# Mutating an antibody Fv against a pentapeptide repeat protein

The target is a pentapeptide repeat-containing protein from Sphingomonas sp. ID1715.

Target sequence: MALALGGKAARDEWSASRQGWITNGEPRVELESLAFSGEDLRGFDFSRCRFNHCEFKSCDLRDVDFSQSIFRDCDLSGSNIKGASFYLADLAHDKNVLVGLRFDQTTNMELN

Starting Fv, numbered sequentially along each chain (H: heavy, L: light; target residues take no prefix): VH: EVQLVESGGGLIQPGGSLRLSCAASGLTLSDYDMSWVRQAPGKGLEWVSVIYTDGDTDYADSVKGRFTISRDNSKNTLYLQMNSLRAEDTAVYYCARLHDEKYSWGQGTLVTVSS VL: DIQMTQSPSSLSASVGDRVTITCQASQDIFNYLNWYQQKPGKAPKLLIYDASKLQTGVPSRFSGSGSGTDFTFTISSLQPEDIATYYCQQVFISPMTFGQGTRLEIK

A model of the two together, with the target as the first chain:
């Protein structure tokens, strides 16, 4: 799986991989202890993922699709989430850290 | 031990310019969003400006077009260039950092804008 | 920007009293709220972070509670050295804005 971090090419490769998974009825993708901090992840399709102990510190998360994803003990501090979707995402885990976010009306925070 | 030390304050006439510095030790400034916060005499705390880790900036409306935040990573120093100063800019200026859900700041430097 | 509204703007209390200060955010900030003490001529000092977690070295008479939009700061038994202005600050969304402050005096 192309989890190469950062940039448009990495995003396109990951997103194409995701479409194949969705079409084949793959289970929710589990992502464990990954450190994305400081990465450009704009436009990534991270929908229907489970993030366990993952770091998204100071990331460019603009236009990322986190819809229906579950976050357990994840740190998103300092990230730019303008245009990102957390539609029906689960951010309720008490060890998640969501400080200093760049956020506006384009961010969908209609959580589960 | 993290320290943020502001300097460059002083007395200046309206319309003048001043550059504030914030020297950091115990941390690498470019790893954090860095802010300036000010407090006019007898008044509350007011956010002034931020520089993000990616180098983008933002300003309070009251200072837009007159103040410029910047940093010099080789000197681990944050700056606030203040132009076209007005009496209402009189305040103690603090540099500040968010880390691990905590907001920390230095002891401040006083800027007085008066004829 | 998130507006932070503190109440009351000032209050007087006697040594030994329980003191309560409230802070209301204009939108949900979860538990990402800090409380500061500022004495005259000094920089603000962090007392409480994450709405309820006590900063190292801060006396246990200070506490915080709340989540979402409504937060409370409490001094369980007021001491003479607690004369100060107290500020809340949200740290959820940049810019990290402050309440207008509460001046606390001893009767």

All structures and outcomes here are computed predictions, and none has been confirmed by experiment.

## H:D58E and L:Y32T

How does this pair compare in affinity with our first reference, the starting design? It is predicted to outperform it.

In CDR-L1, L:Y32 hydrogen-bonds to the backbone of N96 and L98 and rests against V97, L98 and V99. Threonine keeps only the nonpolar contacts with L98 and V99. L:S94 loses its backbone bond to L101, while L:F30 gains L91 and L:V91 gains V99. In CDR-H2, the longer glutamate just reaches K82, where aspartate had no stable partner. Neither mutation can be credited alone, and both enter the reference.

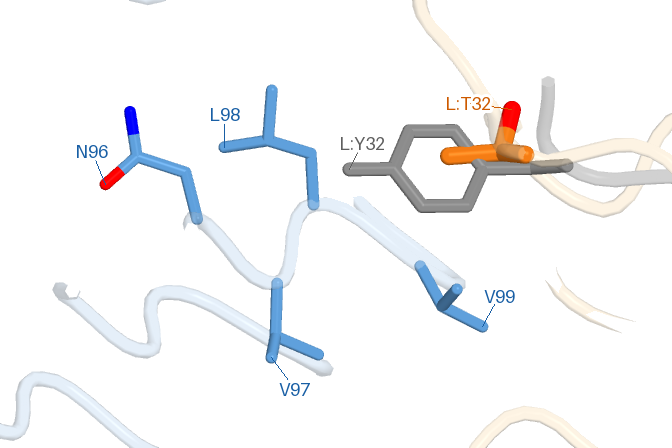
L:Y32T beside N96, V97, L98 and V99, with the old side chain gray, the new one orange and target residues blue. Dashes in these pictures mark polar contacts in a single prediction; a bond that most other predictions lack is treated as absent in the text.

## L:S94T

Where does L:S94T stand relative to the reference? Behind it, in predicted binding.

Serine and threonine at this CDR-L3 position both merely graze L101. The added methyl group may crowd the loop, but the contacts do not explain the loss.

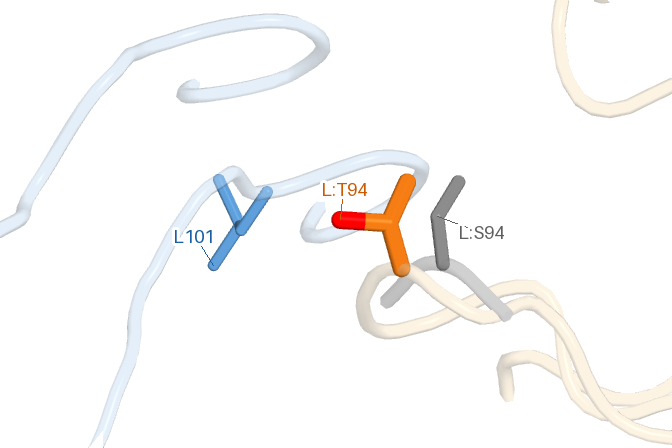
L:S94T beside L101.

## L:F30Y and L:T32Y

Would these two tyrosines hurt binding? Yes, they are predicted to hurt.

L:Y32 recovers its bonds to the N96 and L98 backbone, and L:S94 its bond to L101, although L:V91 loses V99. L:F30 lies against L91, A92, L98 and L111, whereas tyrosine there keeps only L111. A hydroxyl may suit that nonpolar patch poorly, but the pair prevents a firm attribution.

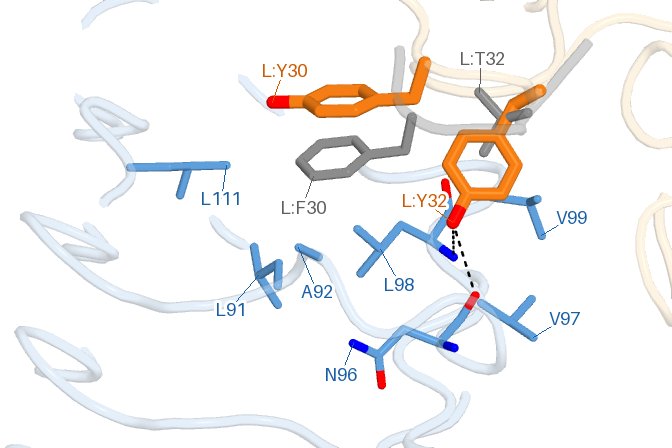
L:F30Y and L:T32Y with L91, A92, N96, V97, L98, V99 and L111.

## H:Y52Q, H:D56E and L:F30L

Were the binder to carry these three, how would it fare? Likely far worse than the reference.

The variant cannot be placed reliably, so we can read only the old contacts. In CDR-H2, H:Y52 lies against R102 and H:D56 forms a salt bridge with it. Losing the aromatic rings at H:52 and L:30 could loosen both chains' hold at once.

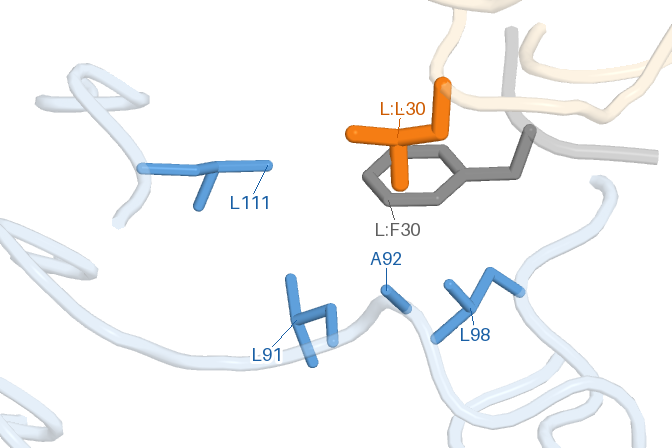
L:F30L with L91, A92, L98 and L111.

## H:D54Y, L:F30Y and L:N31Y

How does this trio compare with the reference? Its predicted affinity falls far short.

No dependable binding mode emerges. H:D54 also forms a salt bridge with R102, which neutral tyrosine cannot reproduce. Meanwhile L:F30 gains a hydroxyl, and a bulky ring replaces L:N31, which only brushes D94 and N96. Any of these could contribute.

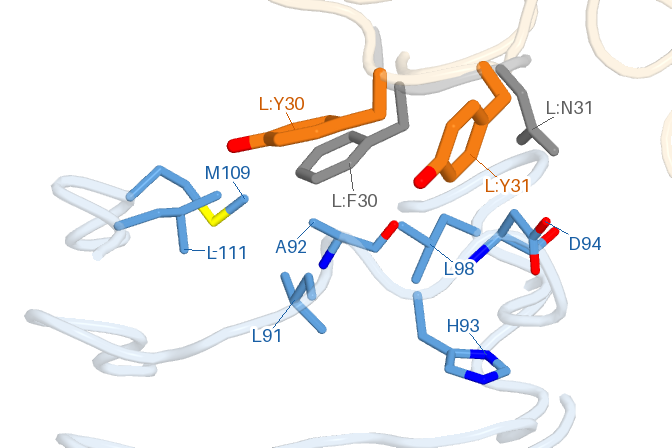
L:F30Y and L:N31Y laid onto the earlier design's pose, near L91, A92, H93, D94, L98, M109 and L111.

## L:I93M

Where does L:I93M stand? Level with the reference, by prediction.

Isoleucine and methionine at this CDR-L3 position both lean on F103. The flexible, nonpolar methionine seems to do the same job, and the reference stays unchanged.

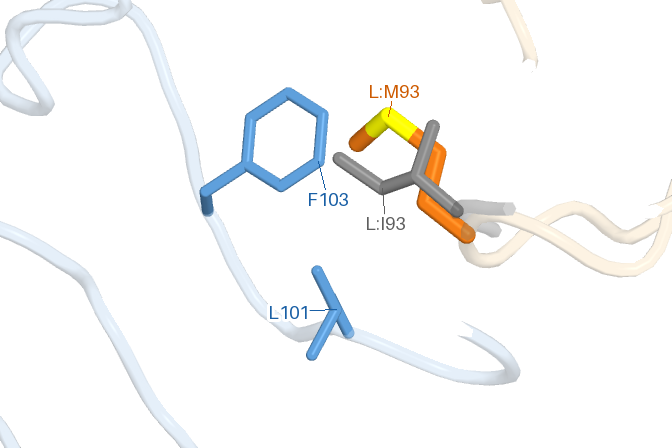
L:I93M beside L101 and F103.

## L:V91G

Would L:V91G hurt binding? Yes, it is predicted to hurt badly.

L:V91 in CDR-L3 touches V99 and makes a backbone-to-backbone hydrogen bond with G100. With glycine, the complex becomes uncertain. Glycine could still form that bond in principle, so the likelier costs are lost nonpolar contact and a floppier loop.

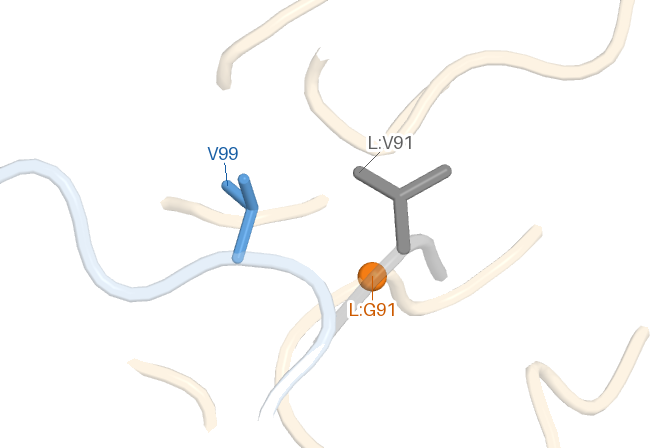
L:V91G beside V99.

## L:I93L

How would the binder fare with L:I93L? Likely worse than the reference.

Leucine keeps F103 and adds L101, but neighboring L:F92 loses its own contact with F103. Since methionine is tolerated, shape may matter more than hydrophobicity here: leucine branches farther from the backbone than isoleucine and could disturb the adjacent ring.

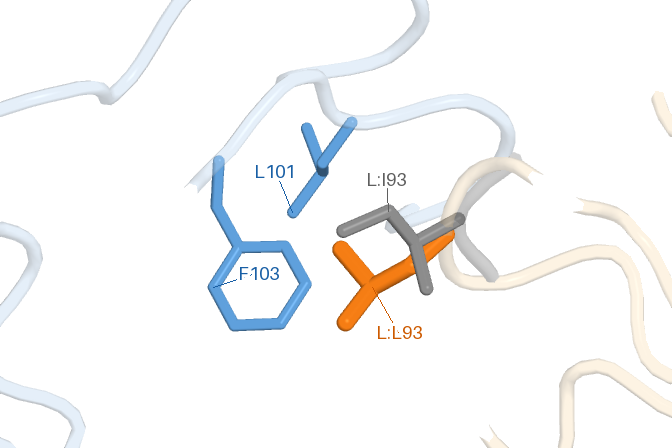
L:I93L beside L101 and F103.

## H:D54R and L:F30Y

How does this pair compare with the reference? It falls far short in predicted affinity.

The variant's position on the target is unresolved. Arginine puts a positive charge where H:D54 pairs with the positive R102, so repulsion is plausible. L:F30Y has accompanied other losses, however, and may share the blame.

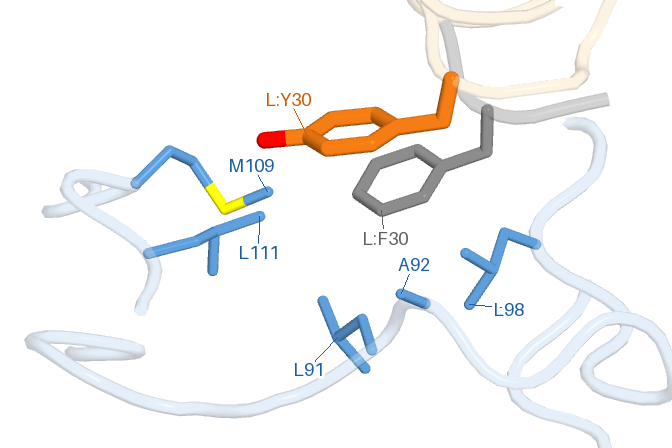
L:F30Y laid onto the earlier design's pose, near L91, A92, L98, M109 and L111.

## H:E101L, L:F30W and L:I93F

Where do these three leave the binder? Far behind the reference in predicted binding.

H:E101 in CDR-H3 rests against V97 and V99, L:F30 against its leucine-rich patch, and L:I93 against F103. Nonpolar replacements sound suitable, yet no trustworthy complex results. The larger rings may not fit, though we cannot single out a cause.

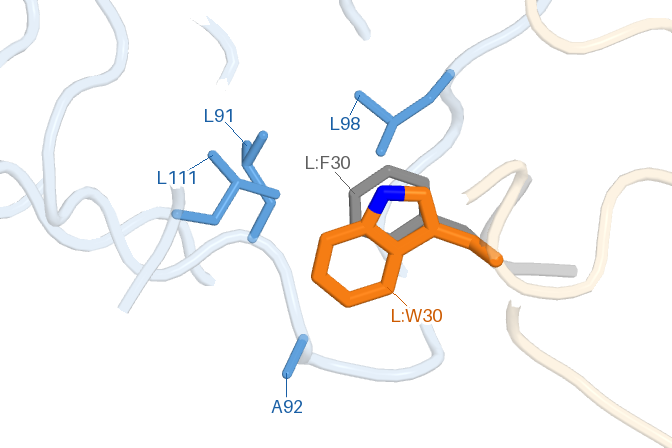
L:F30W with L91, A92, L98 and L111.

## L:N31K, L:T32Y and L:I93M

Would this combination hurt binding? No, it is actually predicted to help.

L:K31 hydrogen-bonds to the backbone of D94, which asparagine only skimmed. L:Y32 again bonds to the N96 and L98 backbone and covers V97 as well as L98 and V99. L:M93 keeps F103, L:S94 regains its backbone bond with L101, and L:V91 loses V99.

CDR-L1 side chains seem well placed to reach the target's exposed backbone, although no mutation's share is isolated. The tyrosine's success here also casts more suspicion on L:F30Y in their earlier pairing. All three mutations enter the reference.

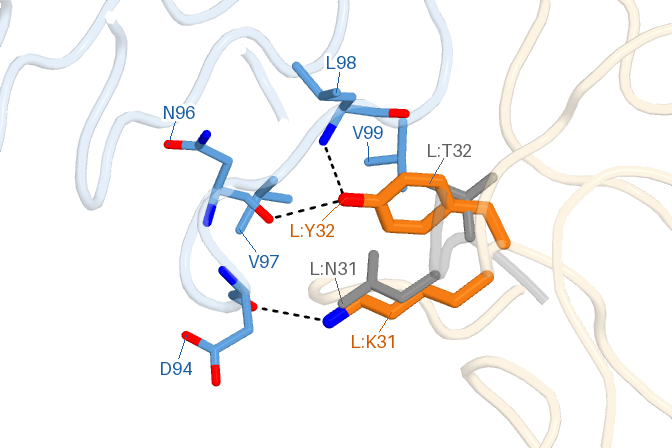
L:N31K and L:T32Y with D94, N96, V97, L98 and V99.

## H:Y52R, H:D54N and L:Y32N

Were the binder to carry these, how would it fare? Likely far worse than the reference.

The model cannot settle on a placement. The heavy-chain mutations put a positive charge beside R102 and remove a negative one, probably making CDR-H2 less welcoming to it. Asparagine also lacks the reach and broad face that L:Y32 offers N96 through V99.

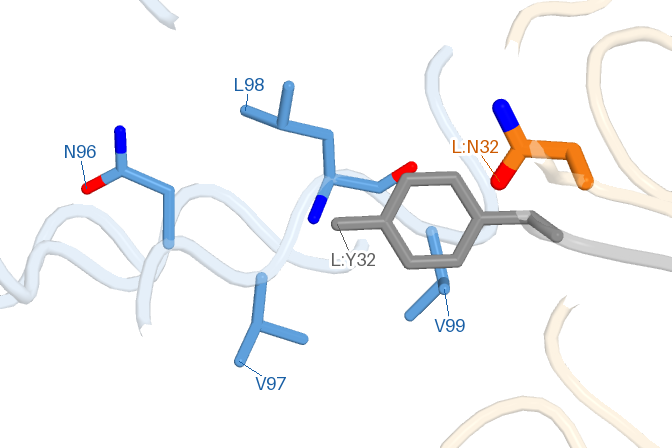
L:Y32N laid onto the earlier design's pose, beside N96, V97, L98 and V99.

## L:P95E

How does L:P95E compare with the reference? It is predicted to bind more strongly.

Neither proline nor glutamate at this CDR-L3 position holds a lasting contact with the target. Next door, however, L:S94 now touches G100 and adds a hydrogen bond to the L101 backbone. Removing proline's constraint may let the loop settle more snugly. L:P95E joins the reference.

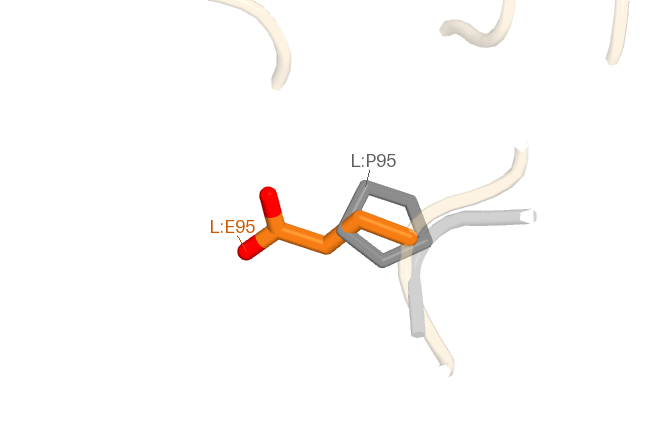
L:P95E, with no target residue close enough to be drawn.

## H:D54E and L:Y32R

Where does this pair stand? Behind the reference, in predicted binding.

H:E54 preserves the salt bridge with R102. L:R32 keeps the bond to N96 and the contacts with L98 and V99, but gives up V97 and the bond to L98. The L:K31 bond to D94 and the newly added L:S94 bond also disappear. This suggests a poorer light-chain fit, without clearing H:D54E.

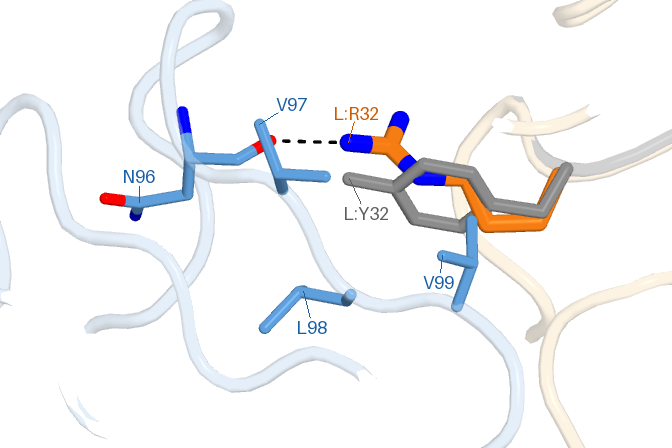
L:Y32R with N96, V97, L98 and V99.

## H:Y52S

Would H:Y52S hurt binding? Yes, it is expected to hurt.

Serine still touches R102, and L:S94 loses its added bond to L101. An aromatic ring offers arginine a broad face and possible cation–π attraction, which serine cannot supply. That probably explains why keeping the contact is not enough.

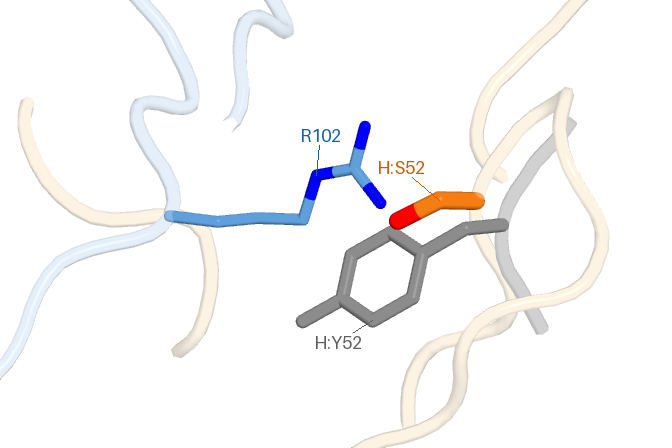
H:Y52S beside R102.

## H:Y52D and L:Y32I

How would the binder fare with this pair? Likely far worse than the reference.

H:D52 and H:E58 form new salt bridges with R102, but H:D54 loses its own. L:I32 keeps L98 and V99 while giving up V97 and the bonds to the target's backbone. V99 gains L:V91 but loses H:E101, and the added L:S94 bond goes. Extra charge pairing apparently cannot make up for removing both tyrosines.

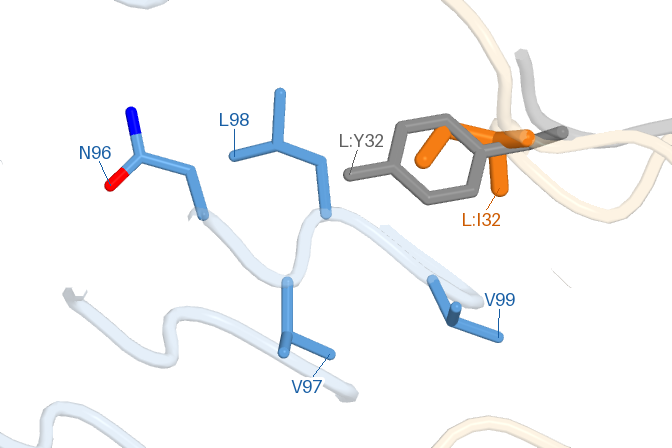
L:Y32I with N96, V97, L98 and V99.

## L:Q27F

How does L:Q27F compare with the reference? It matches it closely in predicted affinity.

Glutamine at this CDR-L1 position hardly reaches F103, whereas phenylalanine settles against F103 and M109. Elsewhere, H:E101 loses V97 and V99, and L:S94 loses its added bond. Gains and losses may cancel, and the mutation is not kept.

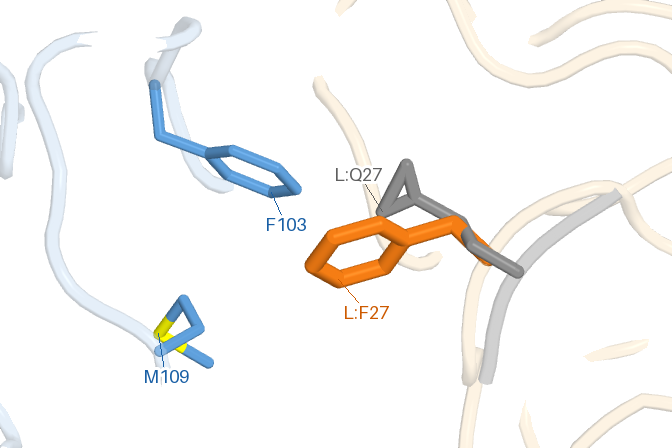
L:Q27F beside F103 and M109.

## H:Y52F, H:L98T and L:M93Y

Where do these three stand? Far behind the reference, by prediction.

H:F52 keeps R102 and adds G78, and H:T53 gains a hydrogen bond to S58. In CDR-H3, the smaller, more polar H:T98 scarcely meets V99, which leucine lay against. L:Y93 keeps F103, but L:F92 trades F103 for M109, L:F30 loses L98, and L:S94 loses its added bond. L:F92 also lost F103 with L:I93L, hinting at crowding again, though the causes remain entangled.

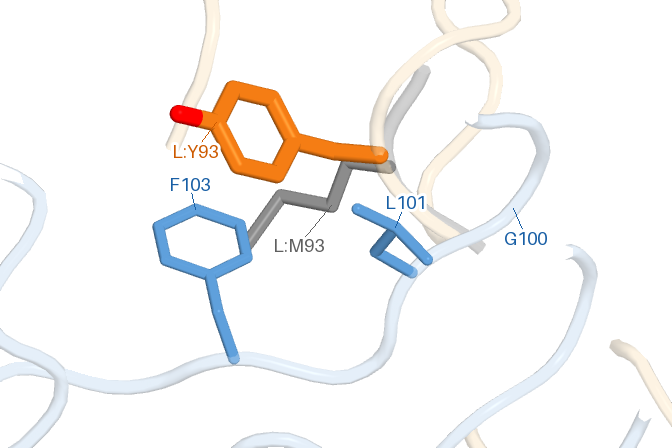
L:M93Y with G100, L101 and F103.

## The final design

The best design is the reference established by L:P95E, predicted to bind far better than the start. It carries H:D58E, L:N31K, L:I93M and L:P95E, with L:32 back to tyrosine. Its interface is modelled with confidence and includes a salt bridge between H:E58 and K82.

Final sequence: VH: EVQLVESGGGLIQPGGSLRLSCAASGLTLSDYDMSWVRQAPGKGLEWVSVIYTDGDTEYADSVKGRFTISRDNSKNTLYLQMNSLRAEDTAVYYCARLHDEKYSWGQGTLVTVSS VL: DIQMTQSPSSLSASVGDRVTITCQASQDIFKYLNWYQQKPGKAPKLLIYDASKLQTGVPSRFSGSGSGTDFTFTISSLQPEDIATYYCQQVFMSEMTFGQGTRLEIK

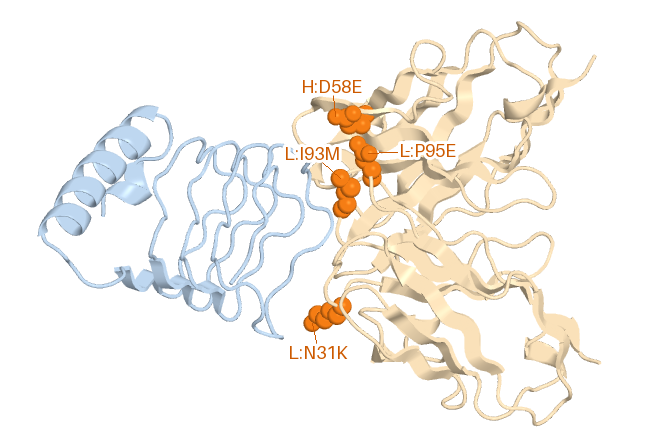
The whole final complex, with the target pale blue, the binder pale orange and side chains that differ from the start as orange spheres.

## What this target wants from a binder

The predictions favor a binder that follows the target's loop from D94 to F103, bonding to its backbone and covering its nonpolar side chains. In CDR-L1, that means phenylalanine at L:30 against L91, L98 and L111, lysine at L:31 reaching D94, and tyrosine at L:32 along N96 to V99. Threonine also served at L:32 in an earlier reference.

In CDR-L3, they favor valine at L:91, phenylalanine at L:92 and serine at L:94, whose backbones pair with G100 and L101. Methionine or isoleucine at L:93 suits F103, and glutamate is preferred to proline at L:95, probably for the loop's shape.

On the heavy chain, the favored arrangement surrounds R102 with the ring of H:Y52 and the acids H:D54 and H:D56. H:E58 pairs with K82, while H:L98 and H:E101 cover V99.

The predictions argue most directly against glycine at L:91, leucine at L:93, threonine at L:94 and serine at H:52, each tested alone. Replacing L:F30 or H:D54, bringing positive charge near R102, or placing an aromatic ring at L:93 also looks risky, though that evidence comes only from combined mutations.